The target is a thioredoxin family protein from Alkalicoccobacillus.

Target sequence: MIELTAGQIEHRLQEKQELFILFVYTPLCGTCKRAASMLEILEQTYDQLELGQLNINHYPQFAQKWHIQSVPCLLVFQKGLGTKRVYAFHSIPALYSLLEPYVKRDKHVLTIKGE

Starting nanobody, numbered sequentially along the chain: QVQLVESGGGLVQAGGSLRLSCTASGRISSIDITAWFRQAPGKEREFLATVEWSDGFTYYMDSVKGRFTISRDKGKNTVYLQMDSLKPEDTAVYYCTAVVAGPGLVVYWGQGTQVTVSS

Structure prediction before any mutation:
Amino acid sequence: MIELTAGQIEHRLQEKQELFILFVYTPLCGTCKRAASMLEILEQTYDQLELGQLNINHYPQFAQKWHIQSVPCLLVFQKGLGTKRVYAFHSIPALYSLLEPYVKRDKHVLTIKGE
Amino acid sequence: QVQLVESGGGLVQAGGSLRLSCTASGRISSIDITAWFRQAPGKEREFLATVEWSDGFTYYMDSVKGRFTISRDKGKNTVYLQMDSLKPEDTAVYYCTAVVAGPGLVVYWGQGTQVTVSS
């Protein structure tokens, strides 16, 4: 996942990307670490998928604007609009089921990363 | 730096069993989760299963649940995939992966091992 600032996130939202997925975390959160590792595996499945991540400790105004109630949190944006919010990171198969409808709408052809 | 080397692939008859191994070397103390993927010719890459390194907790996709078992041996720095009740549709290259903690998370891949299931 790529580490982003609130300013970089706002810029991406203004670009109205077809799909933008953001993981919101804190560094000393055990459940956030587990969720991040699950999302790294998920990111490997879809070659064109790049997840952003945000350390919310540095951006309390972002938490207020987007009504982040707790961490870990996954936000799905479509064309700059928040369309899905996830607080429950039960399993990797459950995350696949939640995200598959959004990823399959992407017009890019999925390929295997060679690295 | 982490290197992953798969072994145990080969040709097996339908209904048979095969055990894949993946041995990690290098900076392995920071391994967080390991996973198996597969890819058949002309198909998309498929996630199969994971095991958490610290507690051994496992997750399976429905396509392999009940037939495949992932496990790890921390003493040998090895993750296993026990494949039972094999079907021709299980024919693929099988890849080992590891998520390694550092300043961030890094994912390492093995080179793959071929599994061929004959009818």

All structures and binding outcomes here came from computer prediction, and none was measured experimentally.

The first variant, I28→T/V107→S, came out far behind the starting design in the prediction. Binder I28 in CDR1 had no lasting contact with the target, while V107 in CDR3 lay against target E40 and Q44. The variant could not be placed reliably. Losing valine's nonpolar surface may have hurt, but the two substitutions were not separated.

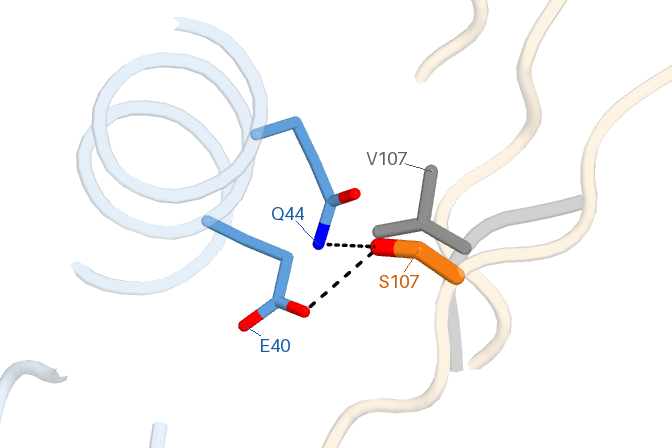
Close-up of V107→S near target E40 and Q44, with the old side chain gray, the new one orange and target residues blue. Here and below, any dashes link polar atoms that lie close in one sampled model; only those that persist from model to model count as bonds in the text.

T50→V/Y59→Q/V107→Y was computed to be unfavorable against the starting design. In CDR2, T50 had touched target I92, and Y59 had hydrogen-bonded to target R34 while resting on S91 and P93. This variant removed that ring and put a bulky one at 107, beside target E40 and Q44. Its binding mode was uncertain, leaving no single change to blame.

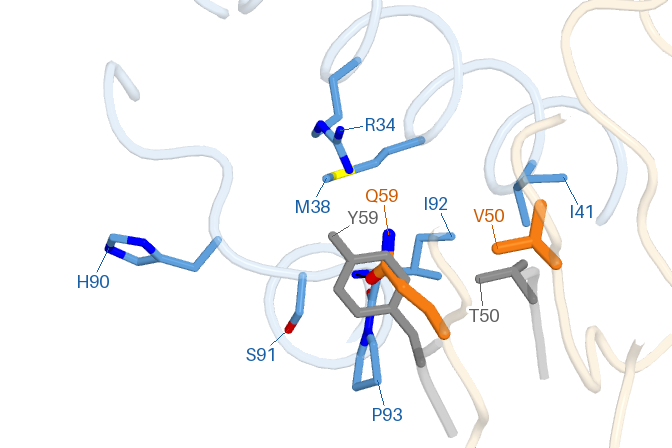
Y59→Q and T50→V, shown with target R34, S91, I92 and P93.

With Y59→H alone, predicted affinity rose, and the variant became the current lead. The smaller ring kept its contact with target S91 and P93 but gave up the hydrogen bond to R34, while binder framework residue F47 gained contact with P93. Closer seating against the proline may have outweighed the lost bond.

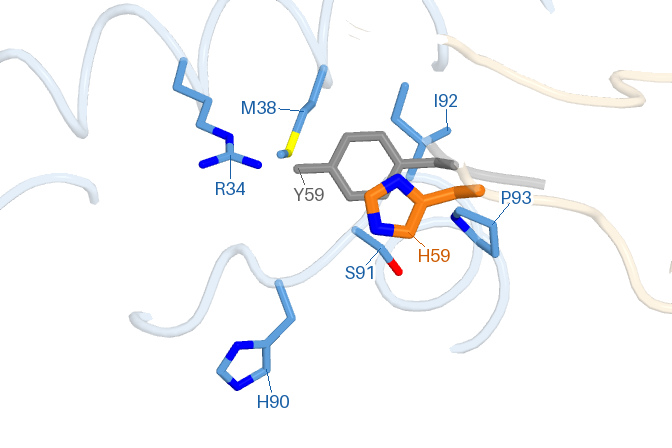
Y59→H among target R34, S91, I92 and P93.

V99→N made predicted affinity fall sharply. This CDR3 valine had sat against S37, E40 and I41 on a target helix, and the model found no convincing placement without it. Asparagine's polar amide was probably a poor substitute for a branched hydrocarbon next to the isoleucine.

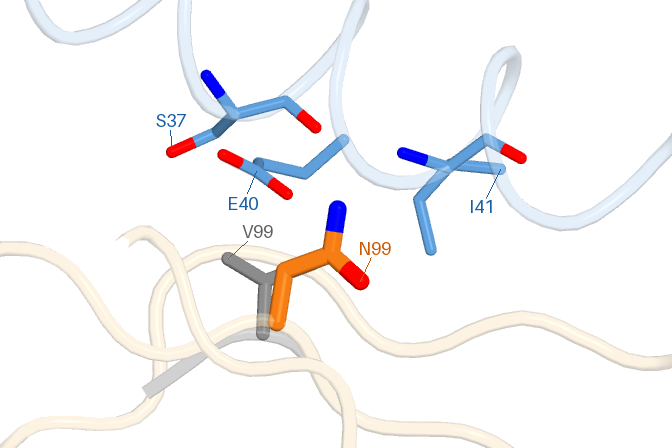
V99→N overlaid on the earlier design's pose, with target S37, E40 and I41.

H59→N left predicted affinity about level with the current lead, so histidine stayed. Asparagine still touched target P93 but no longer reached S91, suggesting that neither a ring nor the S91 contact was essential here.

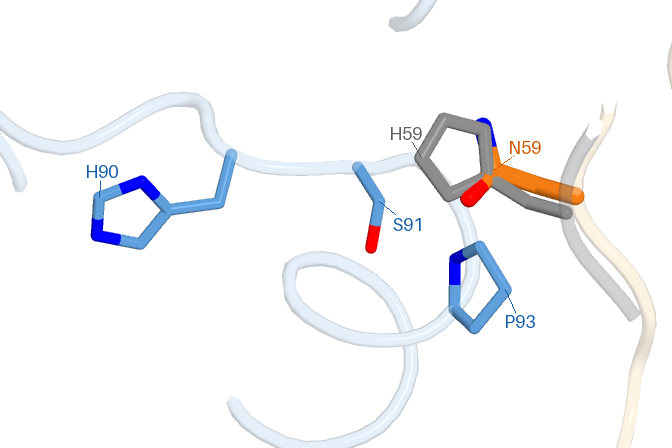
H59→N beside target H90, S91 and P93.

D32→L, in CDR1, was computed to be favorable and was carried forward. Aspartate had hydrogen-bonded to target S37, whereas leucine lay against both S37 and K33. Lysine has a long hydrocarbon stem, and covering it may have been worth more than an exposed hydrogen bond competing with water.

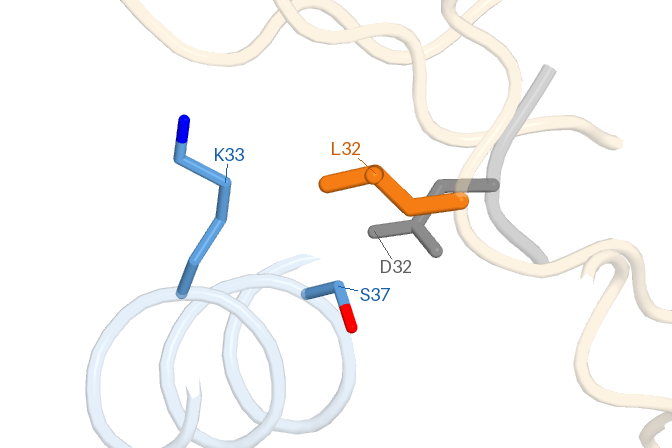
D32→L next to target K33 and S37.

Next, I33→L/L105→K/V107→S came out ahead in the prediction and took over as the current lead. In CDR1, binder residue 33 went from touching target S37 to touching S37 and E40. In CDR3, L105 had covered target A36, S37 and E40, but lysine found no consistent partner, and S107 kept only the Q44 contact.

The whole binder also shifted. Its R45 met target T45, its T50 met I41 and its E52 hydrogen-bonded to S37, while its L32 left K33 and S37 and its A35 left I41. The gain may have come from this reseating and cannot be assigned to one substitution. V107→S had also been in the first variant, so its effect evidently needed to be judged in context.

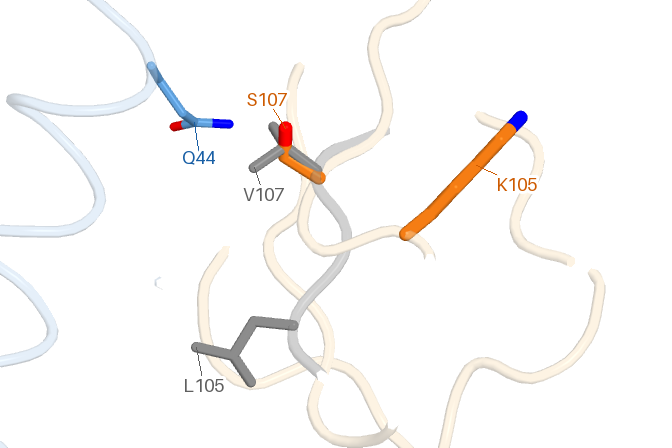
L105→K and V107→S with target Q44, the old binder overlaid on the new pose.

T97→N fell far behind the current lead in the prediction. The threonine, at the base of CDR3, had hydrogen-bonded to target Q44, and the variant had no dependable pose. Asparagine can form hydrogen bonds too, but its longer reach and different shape may not have fitted.

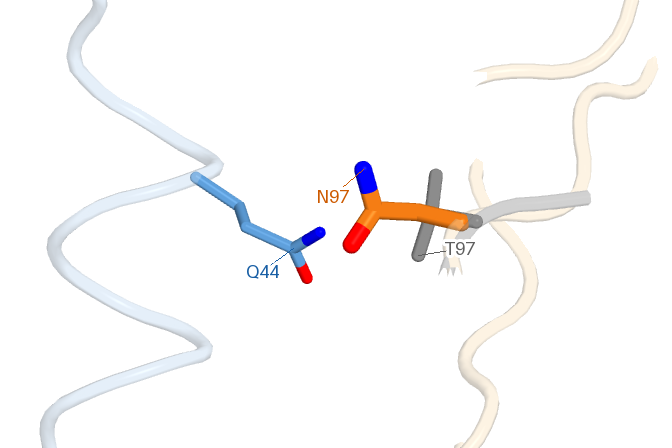
T97→N overlaid on the earlier design's pose, with target Q44.

Predicted affinity also dropped steeply with E52→Y. This CDR2 glutamate had rested against target R34 and S37, forming a salt bridge with the first and a hydrogen bond with the second. Tyrosine removed the charge and added bulk, either of which could explain why the model no longer settled on a binding mode.

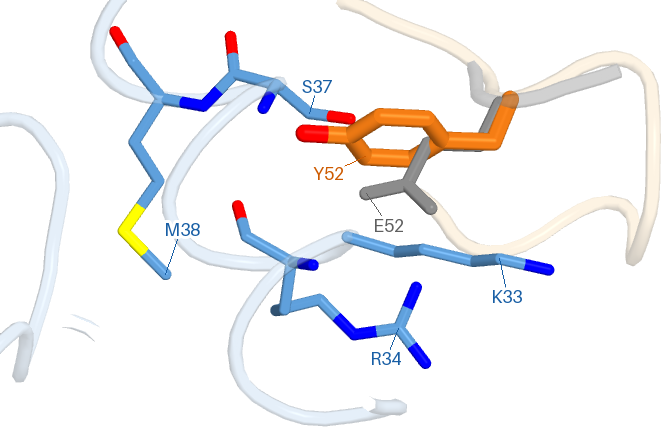
E52→Y overlaid on the earlier design's pose, near target K33, R34, S37 and M38.

E52→N/F57→W/A98→T was computed to be unfavorable. Binder N52 kept the hydrogen bond to target S37 but lost the salt bridge to R34. At CDR2 position 57, tryptophan extended phenylalanine's contact with R34 to S37 and M38. In CDR3, A98 had only grazed target Q44, and threonine made no regular contact. Binder H59 also lost target M38, and S107 lost Q44. The missing charge pair was a plausible cause, consistent with E52→Y, though it was not isolated.

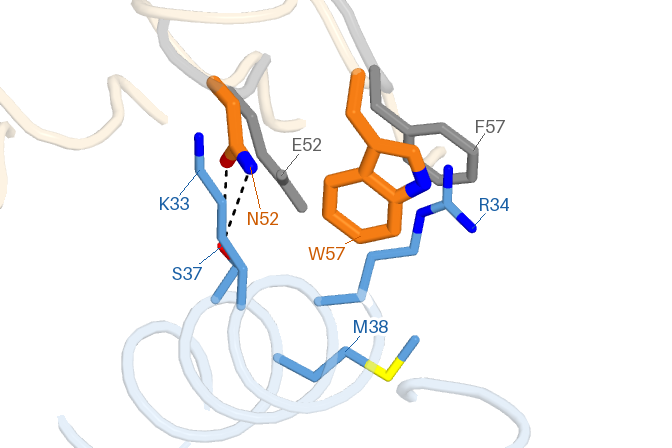
E52→N and F57→W, shown with target K33, R34, S37 and M38.

On its own, F57→S produced a large fall in predicted affinity, and the complex became uncertain. Phenylalanine had lain against target R34. An aromatic face suits arginine's flat, charged end and its hydrocarbon stem, and serine was probably too small and polar to replace it.

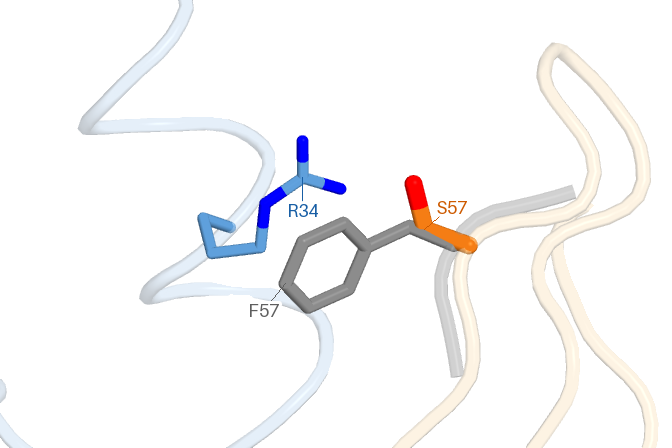
F57→S overlaid on the earlier design's pose, with target R34.

F57→Q/S107→D likewise came out far behind in the prediction, without a trustworthy placement. It removed the ring from target R34 and put a negative charge where serine had touched target Q44. Ring loss could have been enough, although aspartate may also have suited the nearby acidic residues of that helix poorly.

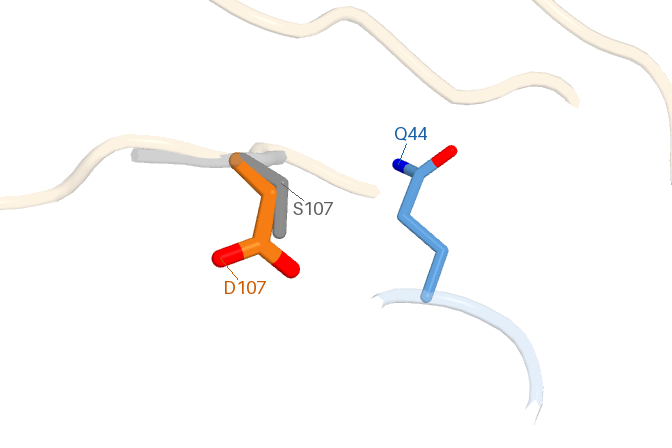
S107→D overlaid on the earlier design's pose, with target Q44.

S54→N/H59→Y raised predicted affinity and became the current lead. CDR2 position 54 made no persistent contact before or after. Binder residue 59 by now faced target M38 and I92, and tyrosine touched both, as histidine had. Elsewhere, binder L33 gained target I41, K105 formed hydrogen bonds to the backbone of target Y46 and D47, and binder R45 lost T45. Tyrosine's return suggested that the preference at 59 depended on the pose, but the gain could also have come from N54 or those distant adjustments.

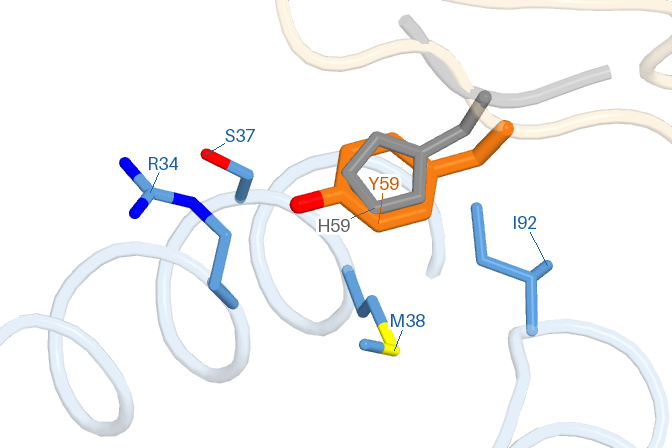
H59→Y among target R34, S37, M38 and I92.

L33→F/T97→V/G102→E was computed to be strongly unfavorable. Phenylalanine added target S37 to leucine's contacts with E40 and I41. Valine, shaped like threonine but without its hydroxyl, lost the hydrogen bond to target Q44 and only brushed it. CDR3 position 102 had no stable contact either way.

Binder S107 and W109 gained hydrogen bonds to Q44, and Y59 traded target M38 for P93, while E52 lost its close fit against S37 and V99 left Q44. The new contacts did not compensate. Losing the threonine may have mattered, as with T97→N, but so might crowding from phenylalanine.

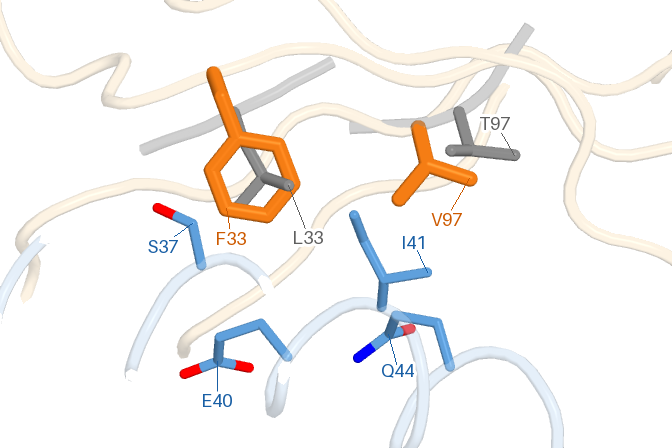
L33→F and T97→V, shown with target S37, E40, I41 and Q44.

With F57→R/Y59→F, predicted affinity fell a long way and the pose was unresolved. Arginine replaced the ring on target R34, while phenylalanine removed the hydroxyl from the residue touching target M38 and I92. Repulsion between the arginines seemed the likelier problem, though the changes were tested only together.

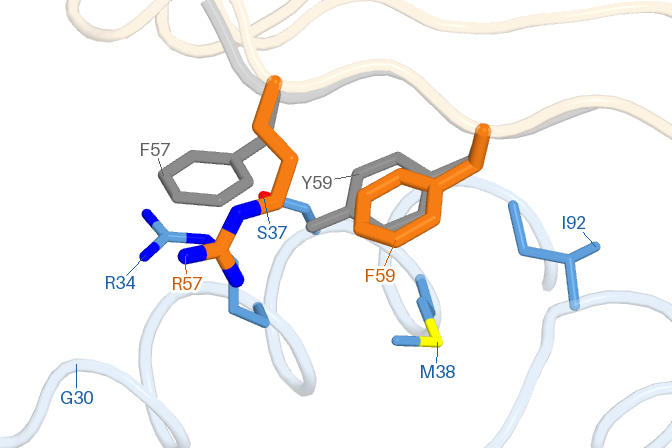
Y59→F and F57→R overlaid on the earlier design's pose, near target R34, M38 and I92.

L33→E/K105→L came out far behind in the prediction, with no reliable binding mode. Binder L33 had lain against target E40 and I41, so glutamate brought a negative charge beside both an acid and a hydrophobic side chain. Binder K105 had rested on target E43 and hydrogen-bonded to the backbone of E43, Y46, D47 and L49, which leucine's side chain cannot do. Either change could have been costly.

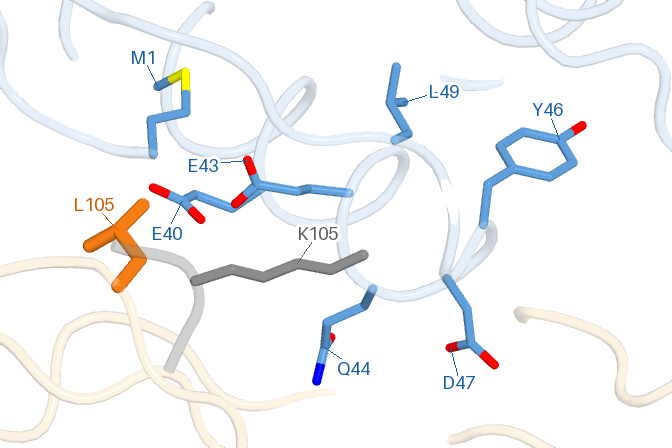
K105→L overlaid on the earlier design's pose, near target E43, Y46, D47 and L49.

Y59→R/G104→K was computed to be roughly neutral and was not kept. Arginine preserved tyrosine's contacts with target M38 and I92, plausibly through its long stem. In CDR3, G104 had only skimmed target M1 and I2, whereas lysine touched I2 and formed a salt bridge with target E50. Binder R45, P103 and K105 gained hydrogen bonds to the backbone of target T45, E3 and M1, respectively. However, binder L33 lost I41, F47 lost Y96, and K105 lost its bond to E43. Gains at the edge may have been offset by looser hydrophobic contact.

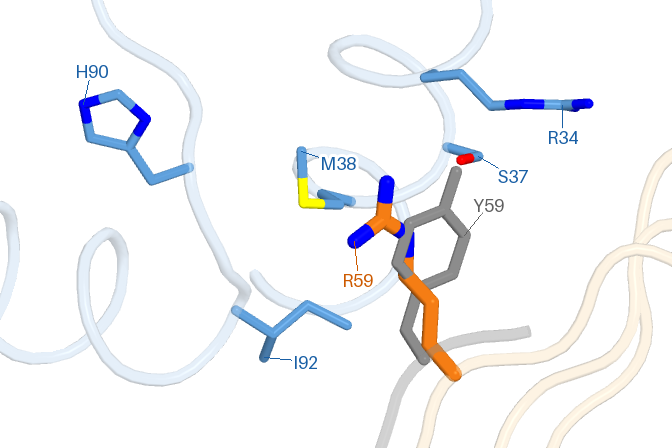
Y59→R among target R34, S37, M38, H90 and I92.

The best design overall was therefore the lead obtained with S54→N/H59→Y. It differed from the start by D32→L/I33→L/S54→N/L105→K/V107→S, had a confidently modelled interface and came out far ahead of the starting nanobody in the prediction.

Final sequence: QVQLVESGGGLVQAGGSLRLSCTASGRISSILLTAWFRQAPGKEREFLATVEWNDGFTYYMDSVKGRFTISRDKGKNTVYLQMDSLKPEDTAVYYCTAVVAGPGKVSYWGQGTQVTVSS

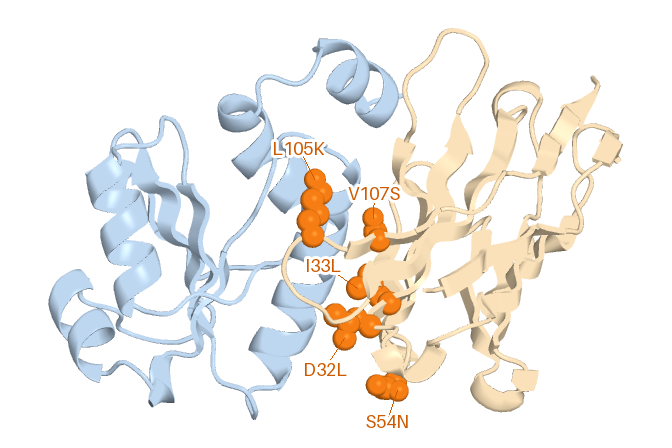
The final complex, with the target pale blue, the binder pale orange and side chains that differ from the start as orange spheres.

For this target, the predictions favored covering the helix from R34 to Q44 and the neighboring I92, P93 and Y96. Target R34 was best served by acids and an aromatic ring: binder E52 and D55 formed salt bridges while F57 lay against it, and E52 also hydrogen-bonded to target S37. Target M38, I41, I92, P93 and Y96 took largely nonpolar surface from binder L33, F47, T50, Y59 and M61. Position 59 was relatively tolerant, with asparagine matching histidine early on and arginine holding tyrosine's contacts later.

Around target Q44, the predictions favored compact side chains: threonine at binder 97 for its hydrogen bond, valine at 99 and, in the final pose, serine at 107, with framework F37 alongside. Beyond the helix, binder K105 supplied hydrogen bonds to the target's backbone, and binder E44 paired with target R105.

The clearest substitutions to avoid, each computed to be strongly unfavorable alone, were E52→Y, F57→S, T97→N and V99→N. Combined variants also argued, less firmly, against a positive charge facing target R34, an acid beside target E40, and extra contacts gained at the expense of established ones.